User: Which surface of the target, a cyclic nucleotide-binding domain-containing protein from Listeria, does this 84-residue minibinder cover?

Target: MNELKKKFFPCFMDHQNFLSYAKLVYLSKNERFTPCQDRLYLIDEGVFYWEFSAKKYHAFIGEGDYFGFDSEEKKSYKPVTDAVLWEIPLSFIHDNCPVSVLAEITYRDTARYERWQGLEEKRKRATQEGIWCLALRMQQTRQQREAFDDHDFFQLFSETSLTDKEKEKFLLYLINQCIVLKAEQIYVLSYVNLSEHIEEMLGF

Starting binder: SRPVRELEEFVRENKDLEVPELFERLKRFLKEYYRENPEVTVDEVEEMREMVKENMPEYFSDDVVFEIMTITGQVWFLVQAERQ

Predicted starting complex, target first:
């Protein structure tokens, strides 16, 4: 009980009838779980993968976090570990919790969504600027395949607003998309794979 | 430059379209334009992107402006790739 007060709102654990309303739910790793819309789920143990809009928005949430509560959109929560939840009826929360607790619960889901939207847009912009910078450099070198070491690769983007961390992530993105092939200390750029990737991004 | 004026006129004439339709028409317009005007240089494409960045916030949100800039450059690159 005292450990639960540290994880969650005190009004949940200090309420003398909490245990008559709250139920423990046990989930195995990767178990399919569909939360009830009229329930709040407090994560007592484990880690969940939160996603929304077919994986476009995602995060990991764990011990001390919560989810559920008026899920009108396509959201999903998948346990990536064995997990233990407290399932609490929303009627208990409405009847027994201060308005500030209700606001914090509501704001937390909104904040996850807004934070992820901001991160996704920033990532998209950085990727598209990196692709354009690469395309520009390929045209300046007359569109030939070139081998690069790390130094030469970062020189391709020396005139951009990309940070060094963004450039490193972009190189990994290019490797994962097979636009860049790594052979020991040399990176080989595929003009064909870059063109195909851009065509897919544009929806042609 | 001429490519800059052509893009600015296209966007101005189509500024009231729904965003998805604007993007589809823009992609089609630029693909045809670059195919018909193979002399358009990388420097001119950068001028087009700068015109969009400077002038189009009057009509569009930052996200839409950025997408127009992206389409402008990436369609040009694809048309150059066709010529390989």

Advisor: It covers a helical stretch of the target from Glu121 to Gln139 and a largely hydrophobic patch near the C-terminus, ending at Phe204. The binder's fourth helix supplies most of the contacts, helped by its second and third. All structures and outcomes here are computed predictions, not measurements. Each trial makes one binder mutation in the baseline, the best design so far.

User: Is the Arg25Glu variant predicted to bind less well than the starting design?

Advisor: No, about as well, so the baseline stands. Neither side chain at this second-helix position keeps a lasting contact with the target, which may explain why reversing the charge matters little.

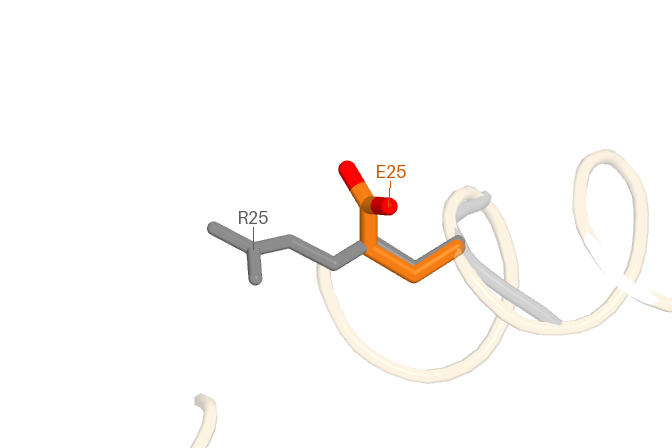
Arg25Glu, with the old side chain gray and the new one orange; target residues, blue in these close-ups, are too distant to appear. Here and below, any dashes link polar atoms that lie close in one sampled model; the text follows the consensus of the predictions, so the two can differ.

User: Does Arg49Tyr compromise predicted binding?

Advisor: Yes, severely, and it is dropped. Arg49, in the third helix, forms a salt bridge with the target's Glu129 and rests against Trp132. The variant cannot be placed reliably on the target. Tyrosine lacks the charge and may be too rigid for this spot.

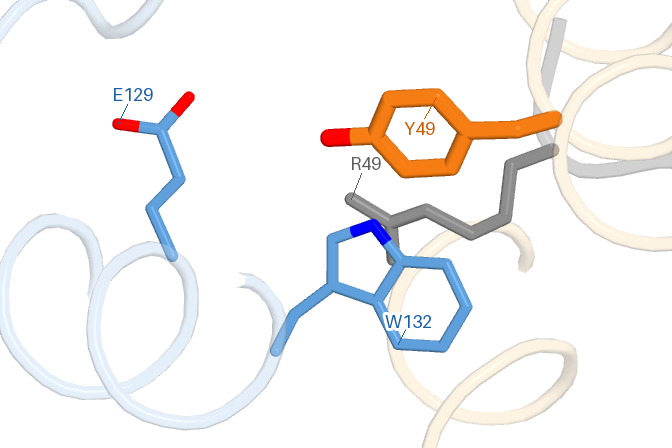
Arg49Tyr beside the target's Glu129 and Trp132.

User: Does Leu78His weaken or strengthen the modelled grip?

Advisor: It strengthens it, and His78 enters the baseline. Leu78, in the fourth helix, touches the target's Ser195, Ile198, Glu199, Leu202 and Phe204, while histidine keeps only Glu199 and Phe204. A polar ring may suit a site between an acid and an aromatic group, though the contacts alone don't explain the gain.

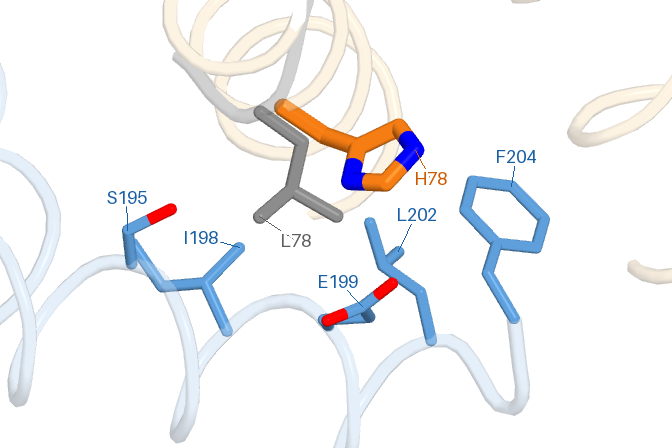
Leu78His with the target's Ser195, Ile198, Glu199, Leu202 and Phe204.

User: Is the Gln80Ile variant expected to bind less well than this baseline?

Advisor: Yes, far less well, so Gln80 stays. Late in the fourth helix, it lies against the target's Gln139, whereas the isoleucine variant has no dependable position on the target. A branched, nonpolar side chain is plausibly a poor partner for that amide.

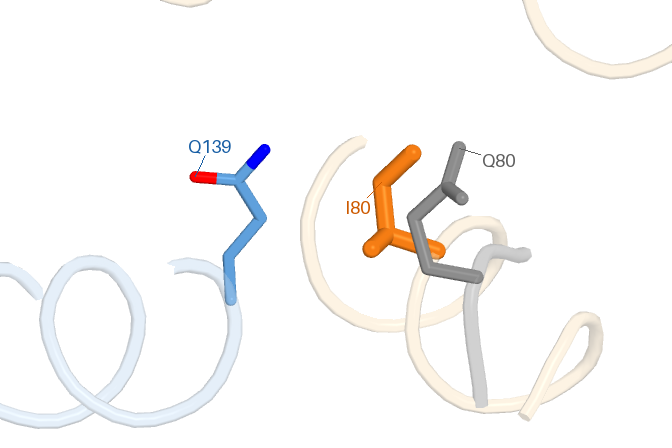
Gln80Ile next to the target's Gln139.

User: Does Lys31Met compromise binding in the prediction?

Advisor: Yes, and Lys31 is kept. Both side chains reach the target's Phe204 from the second helix, but with methionine the binder's Val75 loses its own contact with that ring. Lysine's charge may help near the end of the target chain, although no salt bridge appears.

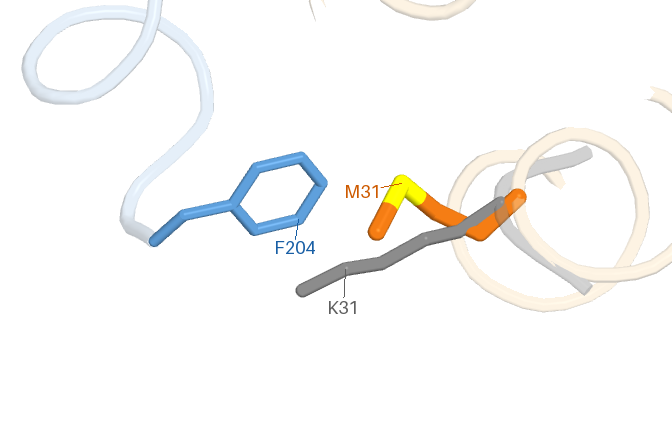
Lys31Met against the target's Phe204.

User: Does Thr70Asn loosen or tighten the predicted hold?

Advisor: It loosens it, so the baseline is unchanged. Thr70, midway along the fourth helix, both touches the target's Gln128 and hydrogen-bonds to it. Asparagine keeps the touch but loses the bond, suggesting that the polar group must be precisely placed.

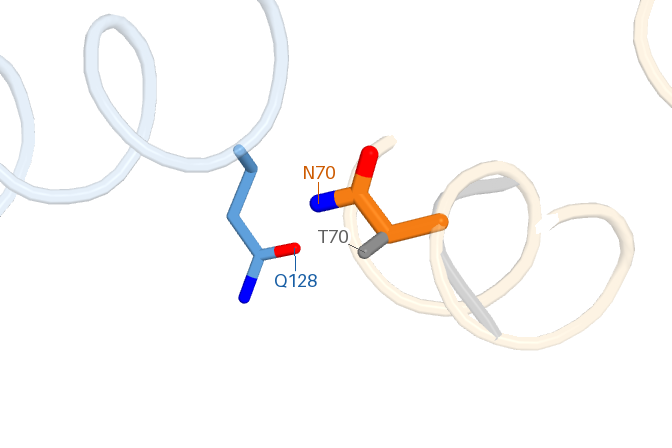
Thr70Asn beside the target's Gln128.

User: Is the His78Gly variant predicted to bind less well?

Advisor: Yes, much less well, and His78 remains. Glycine has no side chain to offer the target's Glu199 and Phe204, and the predicted arrangement becomes uncertain. Since leucine and histidine both do better, this site probably needs filling, and glycine may also loosen the helix.

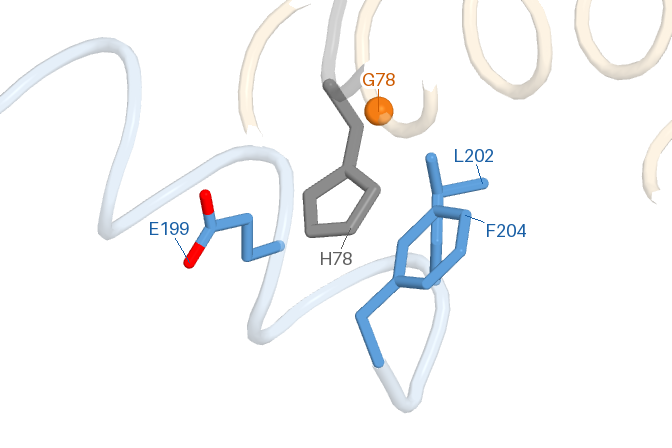
His78Gly with the target's Glu199, Leu202 and Phe204.

User: Does Lys31Pro compromise the expected binding?

Advisor: Yes, badly, so it is discarded. Proline still touches the target's Phe204, but the binder's Lys27 loses that ring and its Trp76 loses the target's Trp132. Like methionine, proline removes the charge. It also disrupts helical hydrogen bonding, which could account for the larger penalty.

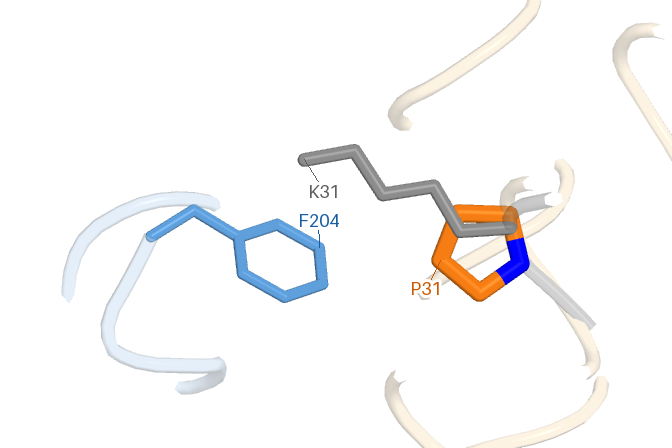
Lys31Pro near the target's Phe204.

User: Is the modelled grip weaker or stronger with Thr70Leu?

Advisor: Much weaker, and Thr70 stays. Leucine touches the target's Gln128 but cannot hydrogen-bond to it through its side chain. Both replacements here lose that bond, and leucine's nonpolar bulk probably makes matters worse.

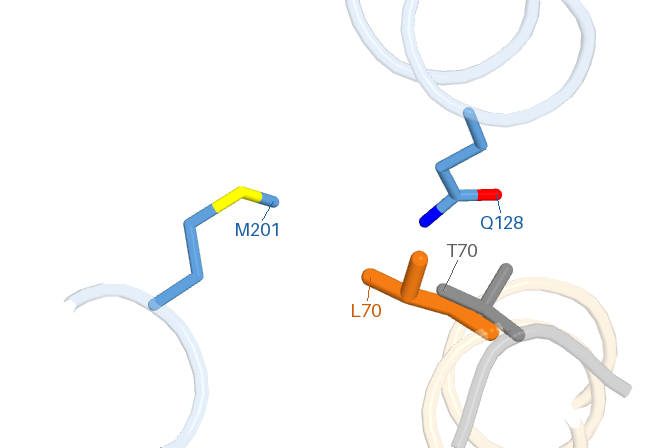
Thr70Leu with the target's Gln128 and Met201.

User: Is the Gly73Trp variant expected to bind less well?

Advisor: Yes, by a wide margin, so glycine is retained. Gly73, in the fourth helix, only grazes the target's Trp132, and the tryptophan variant yields no trustworthy complex. The helix probably runs too close to the target here to admit a large ring.

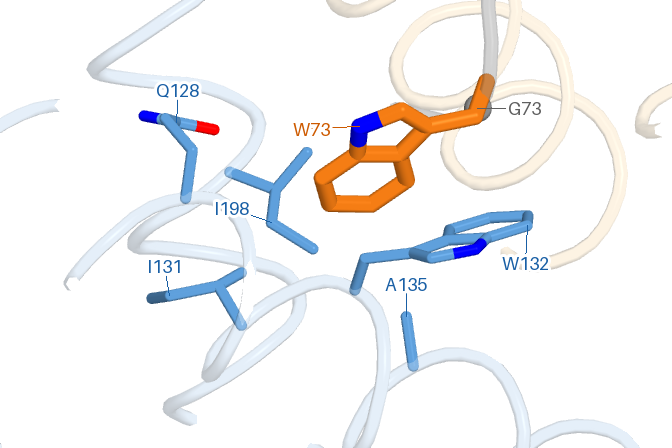
Gly73Trp amid the target's Gln128, Ile131, Trp132, Ala135 and Ile198.

User: Does Glu46Leu compromise predicted binding?

Advisor: Yes, and it is set aside. Glu46, in the third helix, leans on the target's Trp132 and hydrogen-bonds to it. Leucine keeps the contact without the bond, and the binder's Trp76 also loses touch with Trp132. A purely nonpolar side chain seems to offer nothing in return.

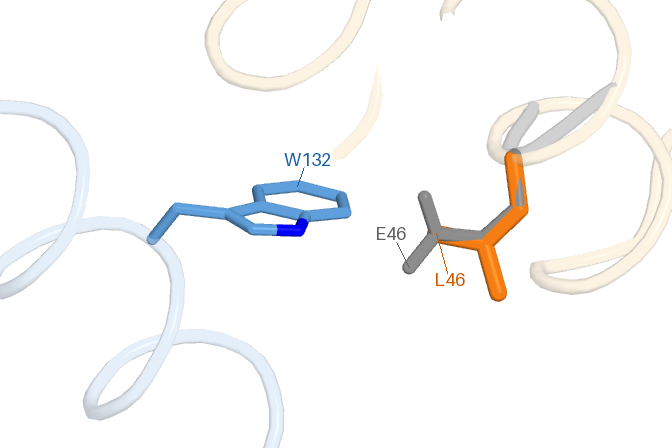
Glu46Leu against the target's Trp132.

User: Does Phe66His weaken or strengthen the computed grip?

Advisor: It strengthens it, and His66 joins the baseline. Both rings sit against the target's Arg125 and Gln128, early in the fourth helix, but histidine adds a hydrogen bond to Gln128. The binder's Glu67 also gains a hydrogen bond to Gln128, and its Asp62 a salt bridge with Arg125. This polar patch appears to favor a ring that can hydrogen-bond.

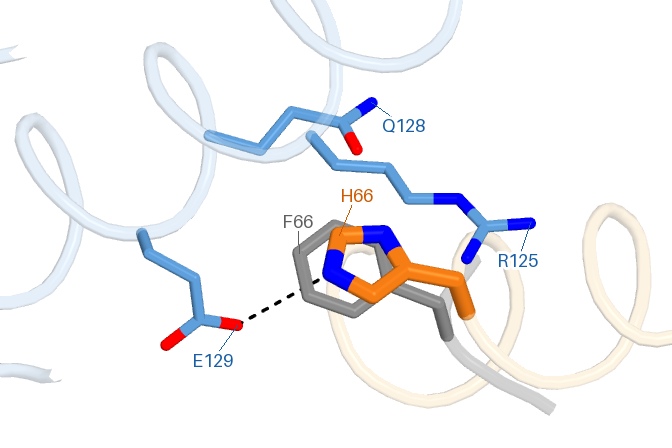
Phe66His with the target's Arg125, Gln128 and Glu129.

User: Is the Ala81Lys variant predicted to bind less well than the updated baseline?

Advisor: Yes, less well, so Ala81 stays. Near the binder's C-terminus, alanine just brushes the target's Gln139, Tyr191 and Ser195. Lysine makes fuller contact with Met138 and Ser195 but finds no acidic partner, and that unpaired charge may outweigh the extra packing.

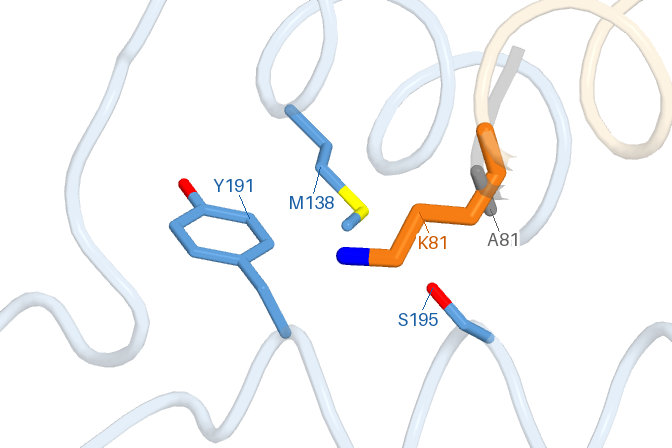
Ala81Lys among the target's Met138, Tyr191 and Ser195.

User: Does Glu46Lys compromise modelled binding?

Advisor: No, it roughly matches the baseline, which keeps Glu46. Lysine gives up the hydrogen bond to the target's Trp132 but still touches the ring and also reaches Leu136. The binder's Val42 loses Leu136, and its Trp76 loses Trp132. Leucine also lacks the bond and fares worse, so lysine's reach or charge may compensate.

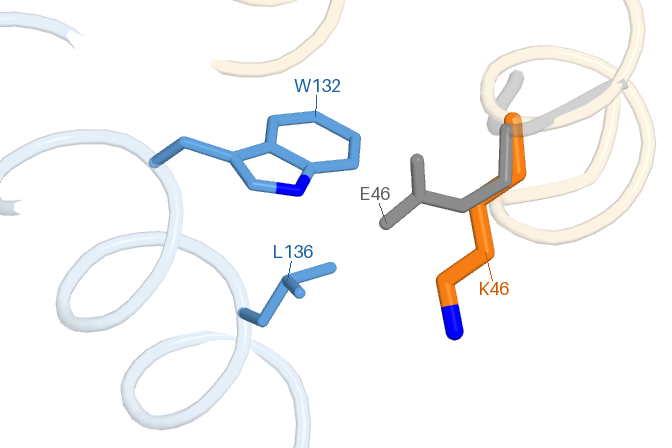
Glu46Lys with the target's Trp132 and Leu136.

User: Does Gln74Phe loosen or tighten the predicted hold?

Advisor: It tightens it, and Phe74 becomes part of the baseline. Gln74, in the fourth helix, touches the target's Ile198 and Leu202. Phenylalanine keeps those and adds Gln128, Ile131, Trp132 and Met201, spanning both parts of the site. Filling this mostly hydrophobic pocket apparently outweighs losing the binder's Asp62 salt bridge to Arg125 and its Val75 contact with Phe204.

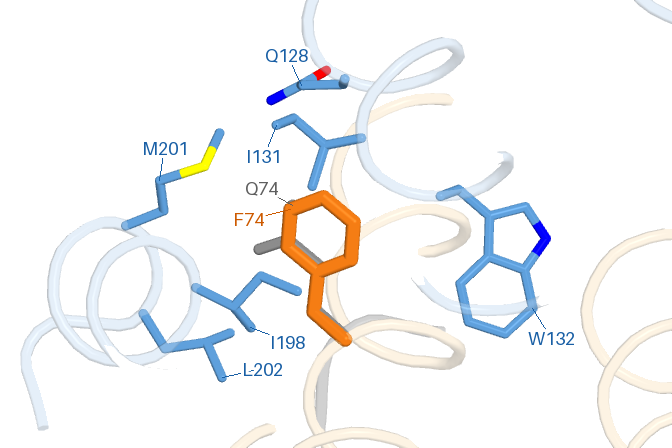
Gln74Phe surrounded by the target's Gln128, Ile131, Trp132, Ile198, Met201 and Leu202.

User: Is the Asp63Lys variant expected to bind less well?

Advisor: No, about equally, and Asp63 is kept. At the start of the fourth helix, it sits near the target's similarly charged Glu121. Lysine removes that repulsion and touches Glu121, while the binder's Asp62 regains its salt bridge with Arg125. The contacts don't explain why this brings no clear gain.

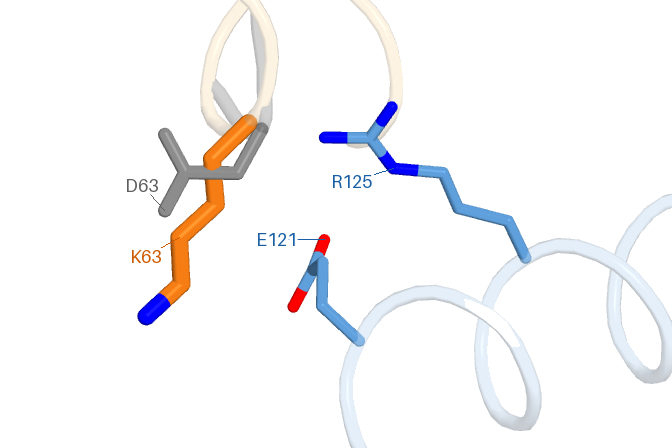
Asp63Lys near the target's Glu121 and Arg125.

User: Does Leu7Val compromise predicted binding?

Advisor: No, it is essentially level, and the baseline keeps Leu7. Neither residue makes a persistent target contact from the first helix, so a slightly smaller hydrophobic side chain probably leaves the interface undisturbed.

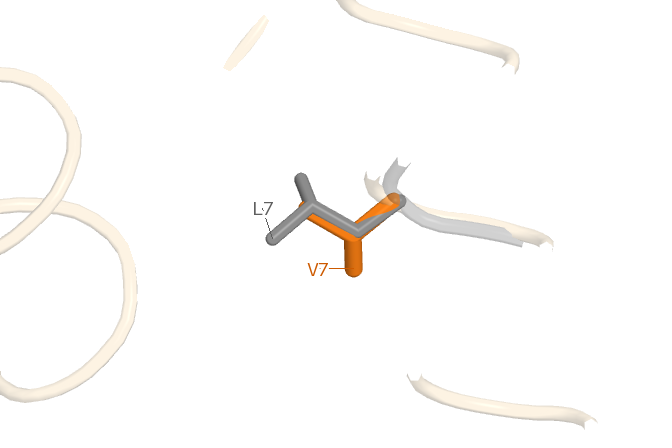
Leu7Val, with no target residue near enough to be drawn.

User: Which design comes out best overall?

Advisor: The one carrying Leu78His, Phe66His and Gln74Phe. It is predicted to bind far better than the starting design, and its interface is modelled with confidence.

Final binder: SRPVRELEEFVRENKDLEVPELFERLKRFLKEYYRENPEVTVDEVEEMREMVKENMPEYFSDDVVHEIMTITGFVWFHVQAERQ

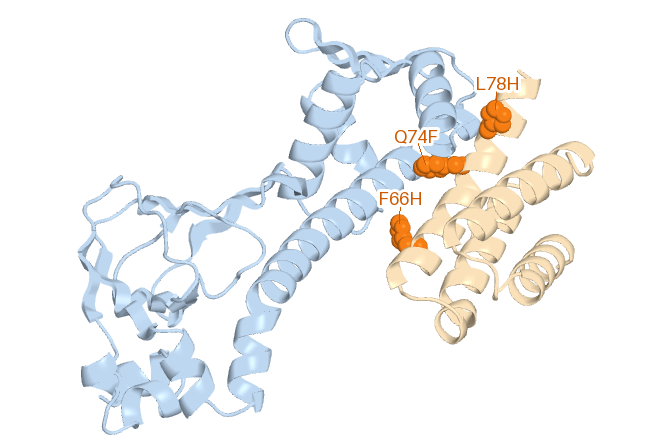
The final complex, with the target pale blue, the binder pale orange and the side chains that differ from the start as orange spheres.

User: What does this target want from a binder?

Advisor: The predictions favor a helix with a hydrophobic center and polar flanks. The binder's Phe74 fills the pocket between the target's Ile131, Trp132, Ile198, Met201 and Leu202. The binder's Trp76 and Phe77 cover neighboring surface, though no trial tests them.

On one flank, the target's Gln128 favors well-placed hydrogen-bonding partners, supplied by the binder's His66, Glu67 and Thr70. On the other, histidine at binder position 78 suits the target's Glu199 and Phe204, and glutamine at 80 suits Gln139. From the other binder helices, the predictions favor Lys31 beside the target's Phe204, and Arg49 with glutamate or lysine at 46 beside Trp132.

They disfavor tryptophan at binder position 73, lysine at 81, glycine at 78, tyrosine at 49, and proline or methionine at 31. They also disfavor nonpolar replacements at 46, 70 and 80, and even polar asparagine at 70. Extra contact alone is not enough for better predicted binding: the side chain has to suit the shape and polarity of the surface it meets.